# Reading the interface of a minibinder for an anti-sigma factor antagonist

A phenylalanine on one of the target's helices, surrounded by leucines and bordered by serine-bearing loops, marks the site studied here. The target is an anti-sigma factor antagonist from Acetobacteraceae, and an 82-residue minibinder faces it with its second and third helices.

Target sequence: MQLTIAEDTVGSATILAAQGRIDSNTSKQLGERLNALIEAGTPSVVIDLGELLYISSAGFRILLIAARLAEARGAGLALCGLSPEVRRLFDLGQFSRLFPIFATREEAVRQAG

Starting binder: SRLRELFEAAERRIRREAGPEAARSFREFMEQQFEDQEEEKREAGDDDELKEEIYEDLREIILFMFERHLENARRARRRRRQ

The two are predicted to dock like this:
Amino acid sequence: MQLTIAEDTVGSATILAAQGRIDSNTSKQLGERLNALIEAGTPSVVIDLGELLYISSAGFRILLIAARLAEARGAGLALCGLSPEVRRLFDLGQFSRLFPIFATREEAVRQAG
Amino acid sequence: SRLRELFEAAERRIRREAGPEAARSFREFMEQQFEDQEEEKREAGDDDELKEEIYEDLREIILFMFERHLENARRARRRRRQ
Repeated sequence: MQLTIAEDTVGSATILAAQGRIDSNTSKQLGERLNALIEAGTPSVVIDLGELLYISSAGFRILLIAARLAEARGAGLALCGLSPEVRRLFDLGQFSRLFPIFATREEAVRQAG
Repeated sequence: SRLRELFEAAERRIRREAGPEAARSFREFMEQQFEDQEEEKREAGDDDELKEEIYEDLREIILFMFERHLENARRARRRRRQ
């Protein structure tokens, strides 16, 4: 039931790598981190979900909030590393069109530059 | 439940406005979320505040998907007229 978030900077992009579970107990941790980066003026944020085991409605909700904030602030916000199962869930939920989604963080960072 | 009733009403409207495939996608996604909700509620135990948050997150997702499906259908109708 744990979520670990690692932050890295590559070029102009800040990468948040989420490992574990995003659910009602853990989603605020990621949401607050995302919102803080966007409000601080970070030009581009990449969320790496390659080690994500699970995401619930709480996770989708914090991503919606972040997407709206990024749009309001002119920040880039992209995802990468979605497993086929998670990507399918994003597609079914209509979330795939809210974010650029890349296979790898390297691709996501390249497009941010 | 009240949440299930909201979901069923939204599904009927999506089927009517956007078609059966959109309604199927909506149902498939939400059934996964309801299954996950039961597990999260079990883990929450007696934490009523957390259970309320779980409810609200699901409610907002239902509303988000509902609006997206209707907007997509409206957009598709505009394209066909042009």

Every structure and outcome here is computed, and none is measured at the bench. All mutations are in the binder. Each variant is compared with the reference, the best design so far, and its mutations are dropped unless it becomes the new reference.

## The polar rim and the nonpolar patch

Problem: Good or bad for binding: glutamate 28 to arginine, glutamate 40 to methionine and leucine 50 to valine?

Solution: Bad, the prediction says. On helix 2, Arg28 gives up a salt bridge to the target's Arg88, and Met40 rests against the target's Ser56 without the glutamate's hydrogen bonds to Ser24 and Ser56. On helix 3, Val50 hardly reaches the target's Ser24. Like-charge repulsion and unpaired serine hydroxyls may both contribute.

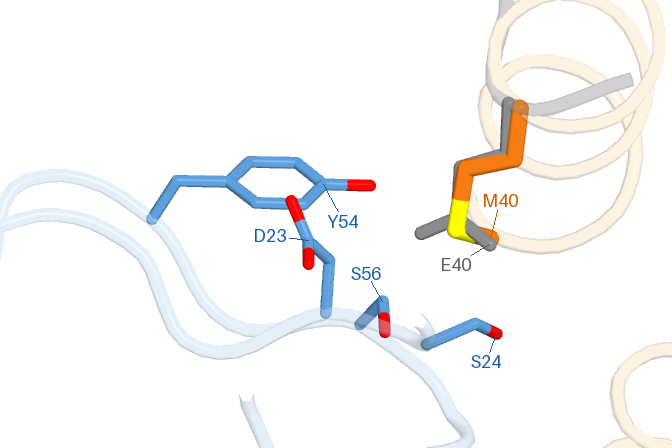
Glutamate 40 to methionine near the target's Ser24 and Ser56, with the old side chain gray, the new one orange and target residues blue. Throughout, dashed lines are the polar contacts of just the one model drawn; the discussion ignores those that don't recur across predictions.

Problem: With glutamate 43 to glutamine and methionine 65 to phenylalanine, is binding tightened or loosened?

Solution: Greatly loosened, by the look of the model. Position 43 stays marginal. Phe65, on helix 3, keeps the target's Gly93 and reaches Phe95, which the binder's Ile61 no longer touches. A rigid ring may crowd this spot, but the contacts hardly explain so large a drop.

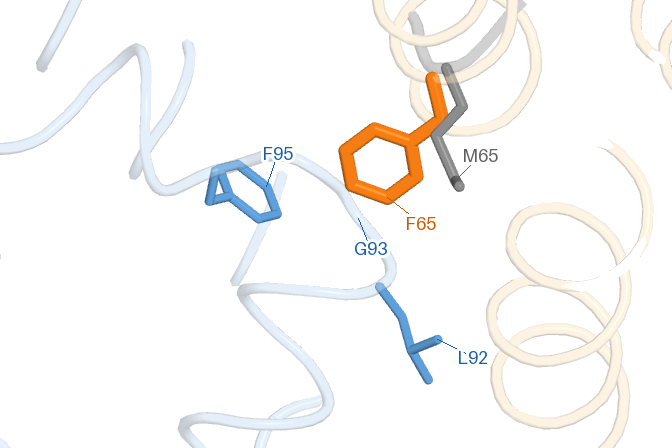
Methionine 65 to phenylalanine beside the target's Leu92, Gly93 and Phe95.

Problem: Would phenylalanine 29 to tryptophan, glutamate 43 to leucine and asparagine 72 to leucine hurt how this binder sticks?

Solution: Yes, they are predicted to hurt. The binder's Phe29, on helix 2, nestles among the target's Phe60, Leu89, Leu92, Gly93 and Phe95. Tryptophan keeps these partners and hydrogen-bonds to Leu89's backbone, yet may be too bulky. Leu72 trades a hydrogen bond to the target's Gln94 for packing, and Leu43 stays peripheral.

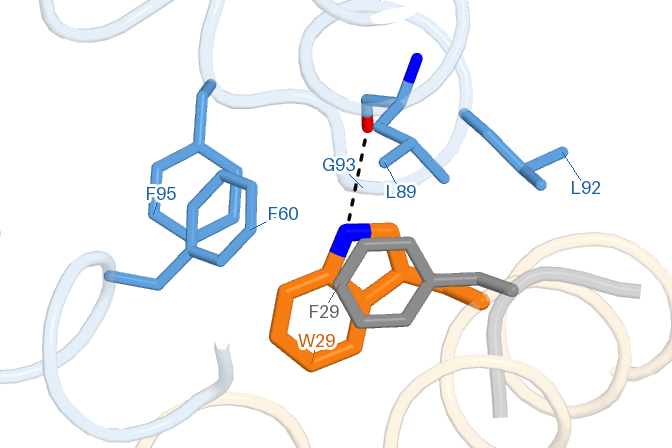
Phenylalanine 29 to tryptophan among the target's Phe60, Leu89, Leu92 and Phe95.

## The loops around the target's Ser24 and Tyr54

Problem: Would you expect aspartate 36 to asparagine, glutamate 40 to aspartate and glutamate 56 to glycine to help the binder engage?

Solution: No, predicted engagement seems unaffected. Asn36, on helix 2, preserves the hydrogen bond to the target's Tyr54. The shorter Asp40 still bonds to the target's Ser24, though it loses Ser56 and sits near the like-charged Asp23. Position 56 has little contact to lose.

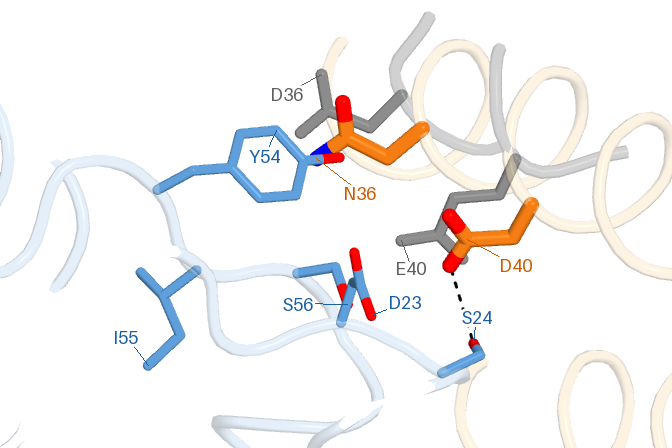
Glutamate 40 to aspartate and aspartate 36 to asparagine near the target's Asp23, Ser24 and Tyr54.

Problem: Do glutamate 43 to tryptophan, glutamate 53 to phenylalanine and isoleucine 54 to leucine improve binding, or are they a liability?

Solution: Neither; they are computed to be neutral. Trp43 settles against the target's Met1 and Asn25, while Phe53 forfeits a salt bridge to the target's Lys28 and Leu54 eases away from its Ser24. These edge contacts may cancel, or may simply matter little.

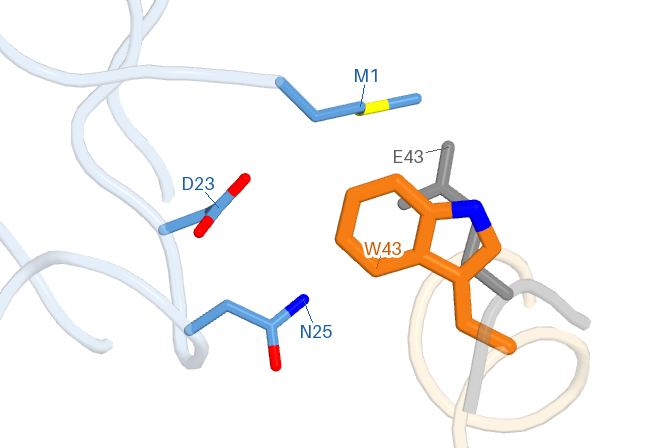
Glutamate 43 to tryptophan beside the target's Met1 and Asn25.

Problem: Good or bad for binding: glutamine 33 to histidine, glutamate 40 to tyrosine and isoleucine 54 to valine?

Solution: Bad, as modelled. His33 keeps helix 2's hydrogen bond to the backbone of the target's Ser57 and adds packing, while Val54 only grazes the target's Ser24. Tyr40 abandons the hydrogen bonds to the target's serines for one to Asn25. As with methionine, losing the carboxylate here is a plausible cost.

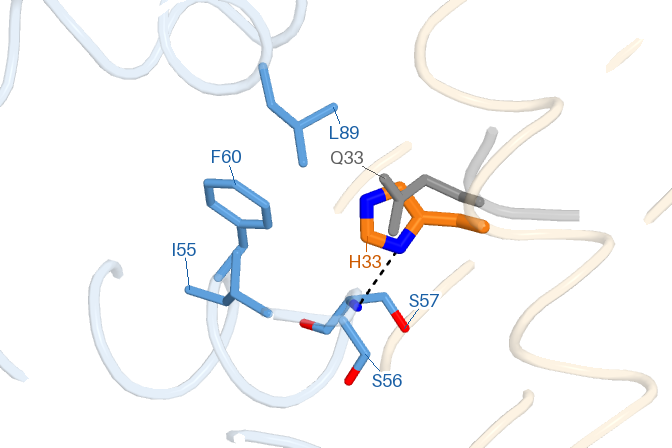
Glutamine 33 to histidine near the target's Ser56, Ser57 and Phe60.

## The target's helix from Ser57 to Arg68, and its neighbors

Problem: With phenylalanine 29 to lysine, leucine 50 to threonine and isoleucine 61 to lysine, is binding tightened or loosened?

Solution: Sharply loosened, in the prediction, and the binder cannot be placed reliably. In the reference, its Phe29 and Ile61 both cover the target's Phe60 and Phe95, with Leu50 out by the target's Ser24. Burying charges against those rings is probably costly.

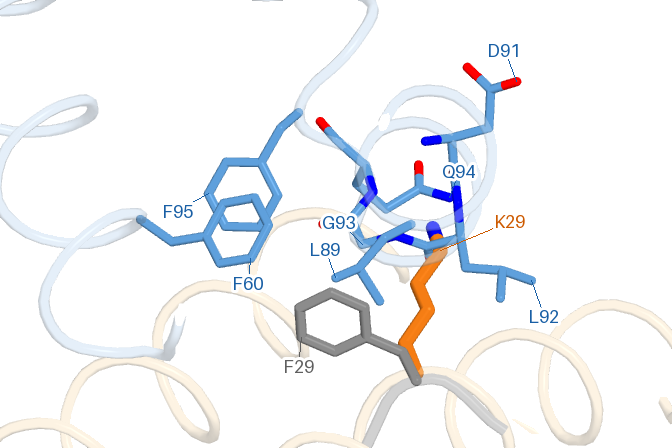
Phenylalanine 29 to lysine, laid onto the earlier design's pose, among the target's Phe60, Leu89 and Phe95.

Problem: Would aspartate 57 to alanine, glutamate 60 to phenylalanine and arginine 68 to methionine hurt how this binder sticks?

Solution: No, they are predicted to help greatly, and this variant becomes the reference. All lie on helix 3. Ala57 fits against the target's Ser57 and Ala58, giving up the salt bridge to Arg61. Where glutamate meets only the target's Arg61, the binder's new Phe60 also spans Leu64 and Ile65. Met68 merely brushes the target's Gly93 and Gln94. Covering more nonpolar surface is a likely reason, though no mutation is tested alone.

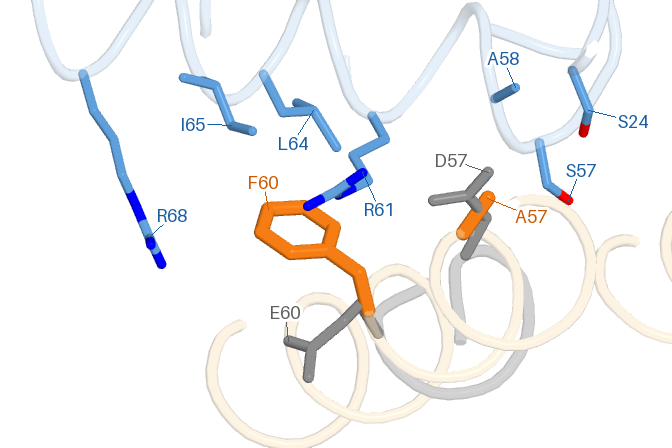
Aspartate 57 to alanine and glutamate 60 to phenylalanine along the target's Ser57, Ala58, Arg61, Leu64 and Ile65.

Problem: Would you expect alanine 22 to asparagine and aspartate 36 to asparagine to help the binder engage?

Solution: Yes, the model says they should, and both join the reference. Asn22 gives an idle helix 2 position a hydrogen bond to the target's Gln94. In the outgoing reference, Asp36 only leans on the target's Tyr54; Asn36 restores the hydrogen bond. Either amide could account for the gain.

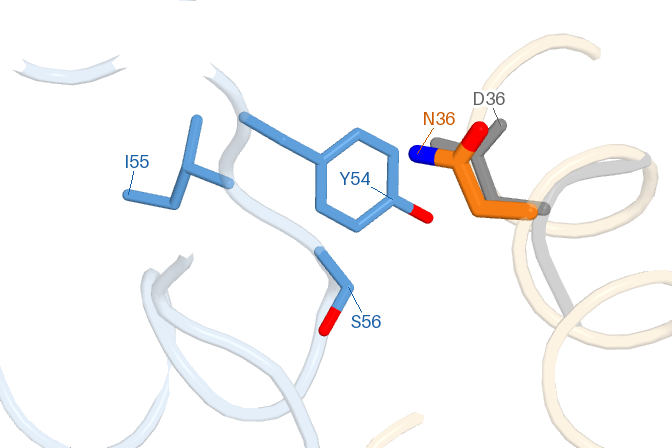
Aspartate 36 to asparagine beside the target's Tyr54.

Problem: Do isoleucine 61 to leucine and arginine 75 to lysine improve binding, or are they a liability?

Solution: Neither, by the computation. Leu61 lets go of the target's Arg61 but still covers Ser57 and Phe60, as suits a nonpolar side chain of the same size. Position 75 makes no lasting contact either way.

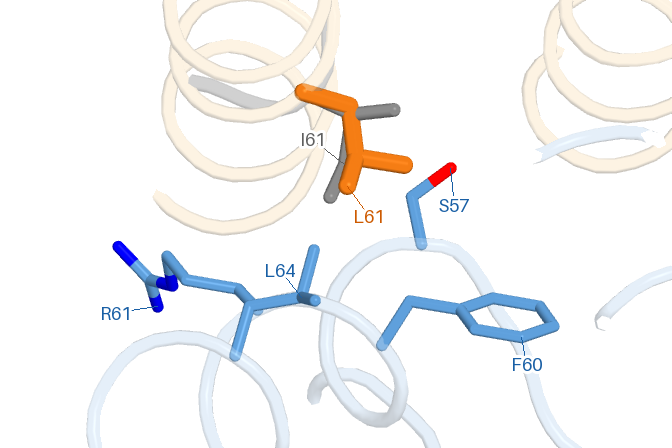
Isoleucine 61 to leucine near the target's Ser57, Phe60 and Arg61.

## The target's stretch from Arg88 to Phe95

Problem: Good or bad for binding: phenylalanine 29 to alanine and arginine 75 to phenylalanine?

Solution: Predicted to be very bad, with no trustworthy placement of the binder. Since its Arg75 has no steady partner, suspicion falls on position 29, where a methyl group would leave the target's nonpolar patch largely uncovered.

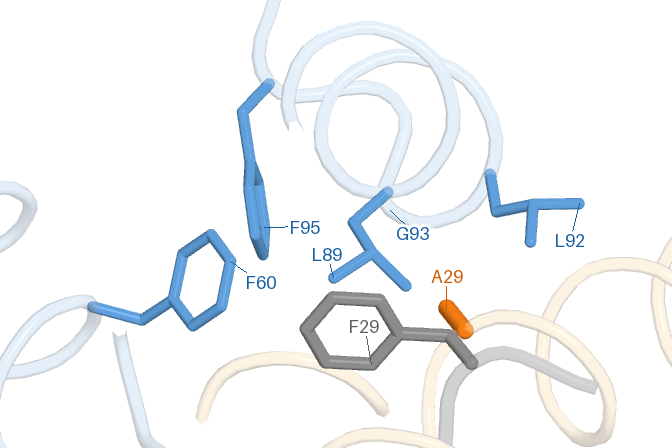
Phenylalanine 29 to alanine, laid onto the earlier design's pose, among the target's Phe60, Leu89 and Phe95.

Problem: With glutamate 28 to valine and phenylalanine 29 to tryptophan, is binding tightened or loosened?

Solution: Much loosened, to judge by the model. Val28 cannot pair with the target's Arg88, and Trp29 exchanges packing against the target's Leu89 for a bond to its backbone. The binder's Asn22 loses its hydrogen bond and Gln33 its backbone bond, although Asn72 gains new ones. The larger ring may be displacing helix 2.

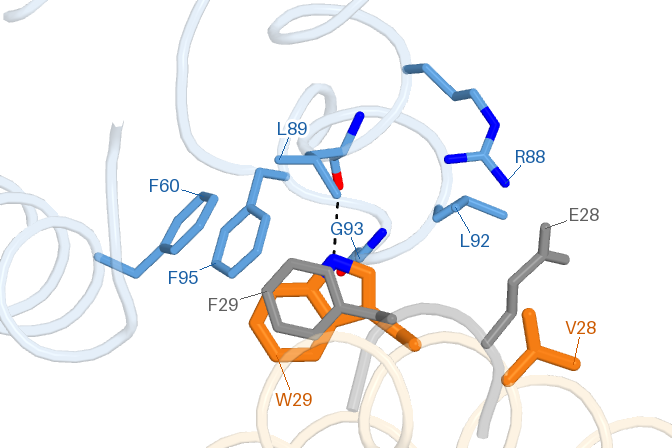
Phenylalanine 29 to tryptophan and glutamate 28 to valine near the target's Arg88, Leu89 and Leu92.

Problem: Would serine 25 to tyrosine and histidine 69 to phenylalanine hurt how this binder sticks?

Solution: No, the prediction shows no real effect. Tyr25 leans on the target's Leu92, and Phe69 adds the target's Gly93 to its contact with Gln94. The binder's Phe29 and Met65 lose Gly93, however, so the coverage may merely be redistributed.

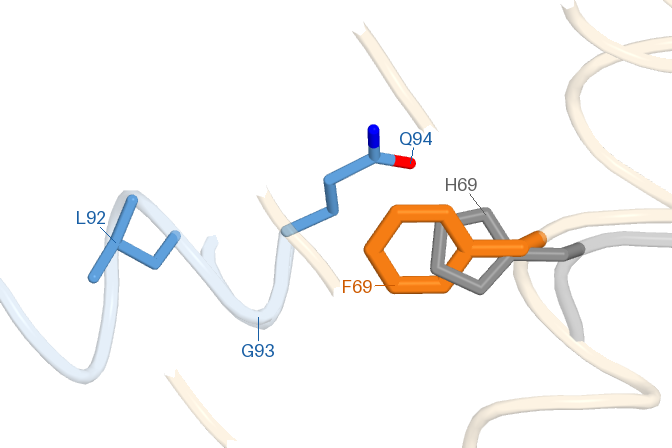
Histidine 69 to phenylalanine beside the target's Gly93 and Gln94.

## Both sides of the target's Phe60

Problem: Would you expect isoleucine 54 to leucine and isoleucine 61 to lysine to help the binder engage?

Solution: No, they are predicted to hinder it severely, leaving the binder's position uncertain. Its Ile54 scarcely meets the target, and leucine there is tolerated in an earlier variant. Lys61 is the likelier cause, bringing a positive charge to the target's Phe60 and Arg61.

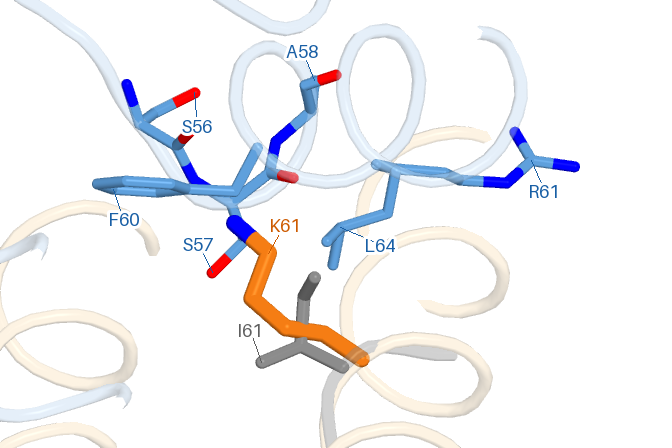
Isoleucine 61 to lysine, laid onto the earlier design's pose, near the target's Ser57, Phe60 and Arg61.

Problem: Do glutamate 28 to glutamine, glutamine 33 to methionine and histidine 69 to valine improve binding, or are they a liability?

Solution: Neither; the modelled effect is neutral. Gln28 drops the salt bridge to the target's Arg88, Met33 replaces hydrogen bonds to the target's Ser57 with packing, and Val69 retreats from the target's Gln94, which the binder's Met68 and Asn72 pick up. These polar links seem replaceable.

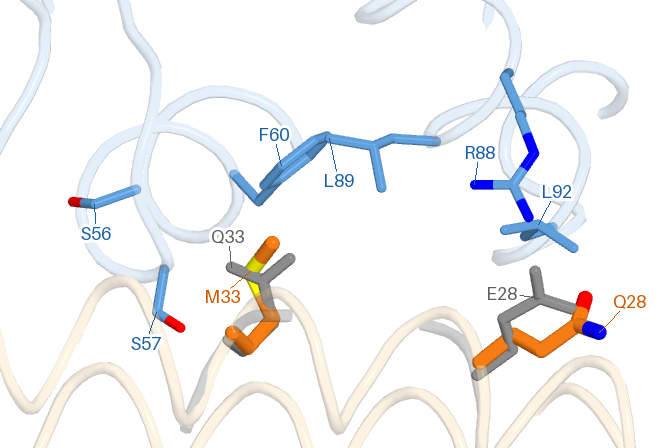
Glutamine 33 to methionine and glutamate 28 to glutamine near the target's Ser57, Phe60 and Arg88.

Problem: Good or bad for binding: serine 25 to aspartate, glutamate 28 to glutamine and isoleucine 61 to leucine?

Solution: Neither good nor bad, as predicted. Asp25 only skims the target, Leu61 again covers the target's Ser57 and Phe60, and Gln28 keeps the target's Leu92 without a salt bridge. Losing that bridge therefore seems insufficient to explain the arginine and valine variants.

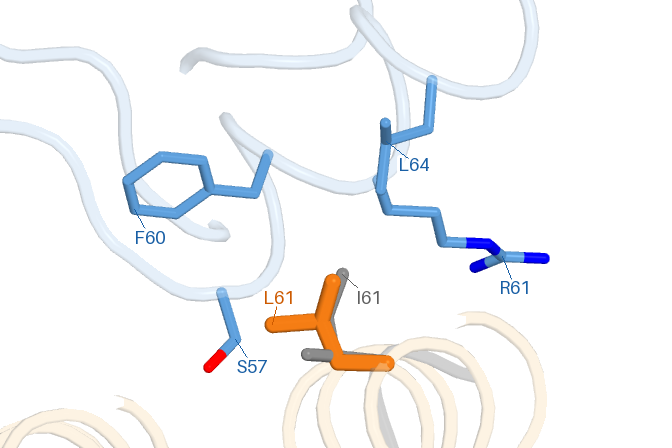
Isoleucine 61 to leucine beside the target's Ser57 and Phe60.

Problem: With phenylalanine 29 to leucine, phenylalanine 60 to tryptophan and arginine 75 to glutamate, is binding tightened or loosened?

Solution: Greatly loosened, by the look of the prediction, which finds no dependable arrangement. Leu29 may underfill the target's nonpolar patch, or Trp60 may fit poorly over the target's Arg61, Leu64 and Ile65. Position 75 has no steady contact in the reference.

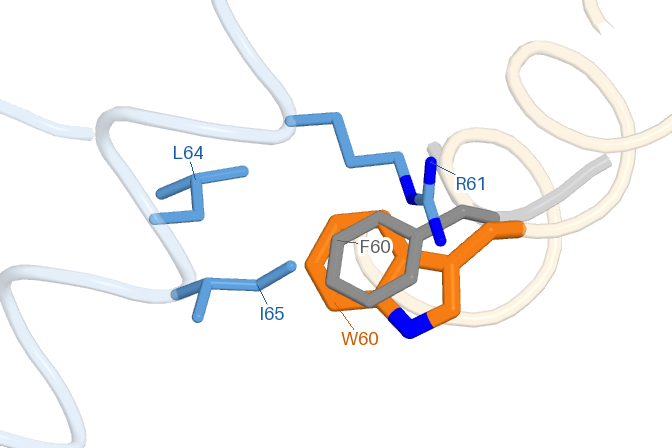
Phenylalanine 60 to tryptophan, laid onto the earlier design's pose, beside the target's Arg61, Leu64 and Ile65.

## The whole interface

The best design carries Asn22, Asn36, Ala57, Phe60 and Met68. It is predicted to bind far better than the start, with a confidently modelled interface.

Final binder: SRLRELFEAAERRIRREAGPENARSFREFMEQQFENQEEEKREAGDDDELKEEIYEALRFIILFMFEMHLENARRARRRRRQ

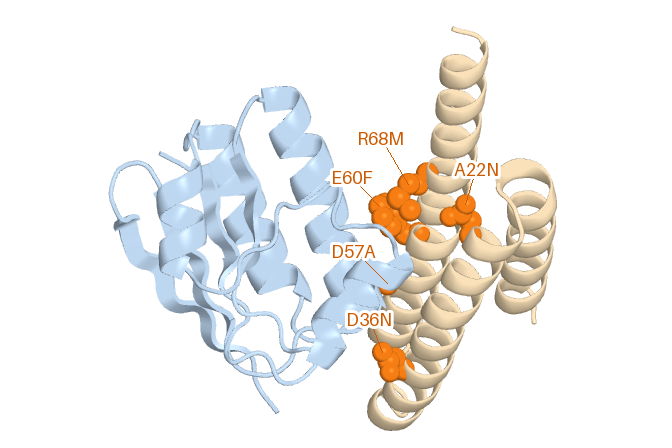
The final complex, with the target pale blue, the binder pale orange and side chains that differ from the start as orange spheres.

The predictions favor a closely fitted nonpolar center. The binder's Phe29 covers the target's Phe60, Leu89, Leu92, Gly93 and Phe95, and every variant replacing it fares worse, though always alongside other mutations. Binder position 61 suits isoleucine or leucine. Along helix 3, the favored combination is a small Ala57, an aromatic Phe60 over the target's Leu64 and Ile65, and methionines at 65 and 68 near the target's Phe95.

At the rim, the predictions favor binder asparagines at 22 and 36, facing the target's Gln94 and Tyr54, and a carboxylate at 40 for the target's Ser24. Binder positions 25, 33 and 69 appear more forgiving, and 28 accepts glutamate or glutamine. They argue against lysine at 29 or 61, a smaller or larger side chain at 29 and, more tentatively, phenylalanine at 65.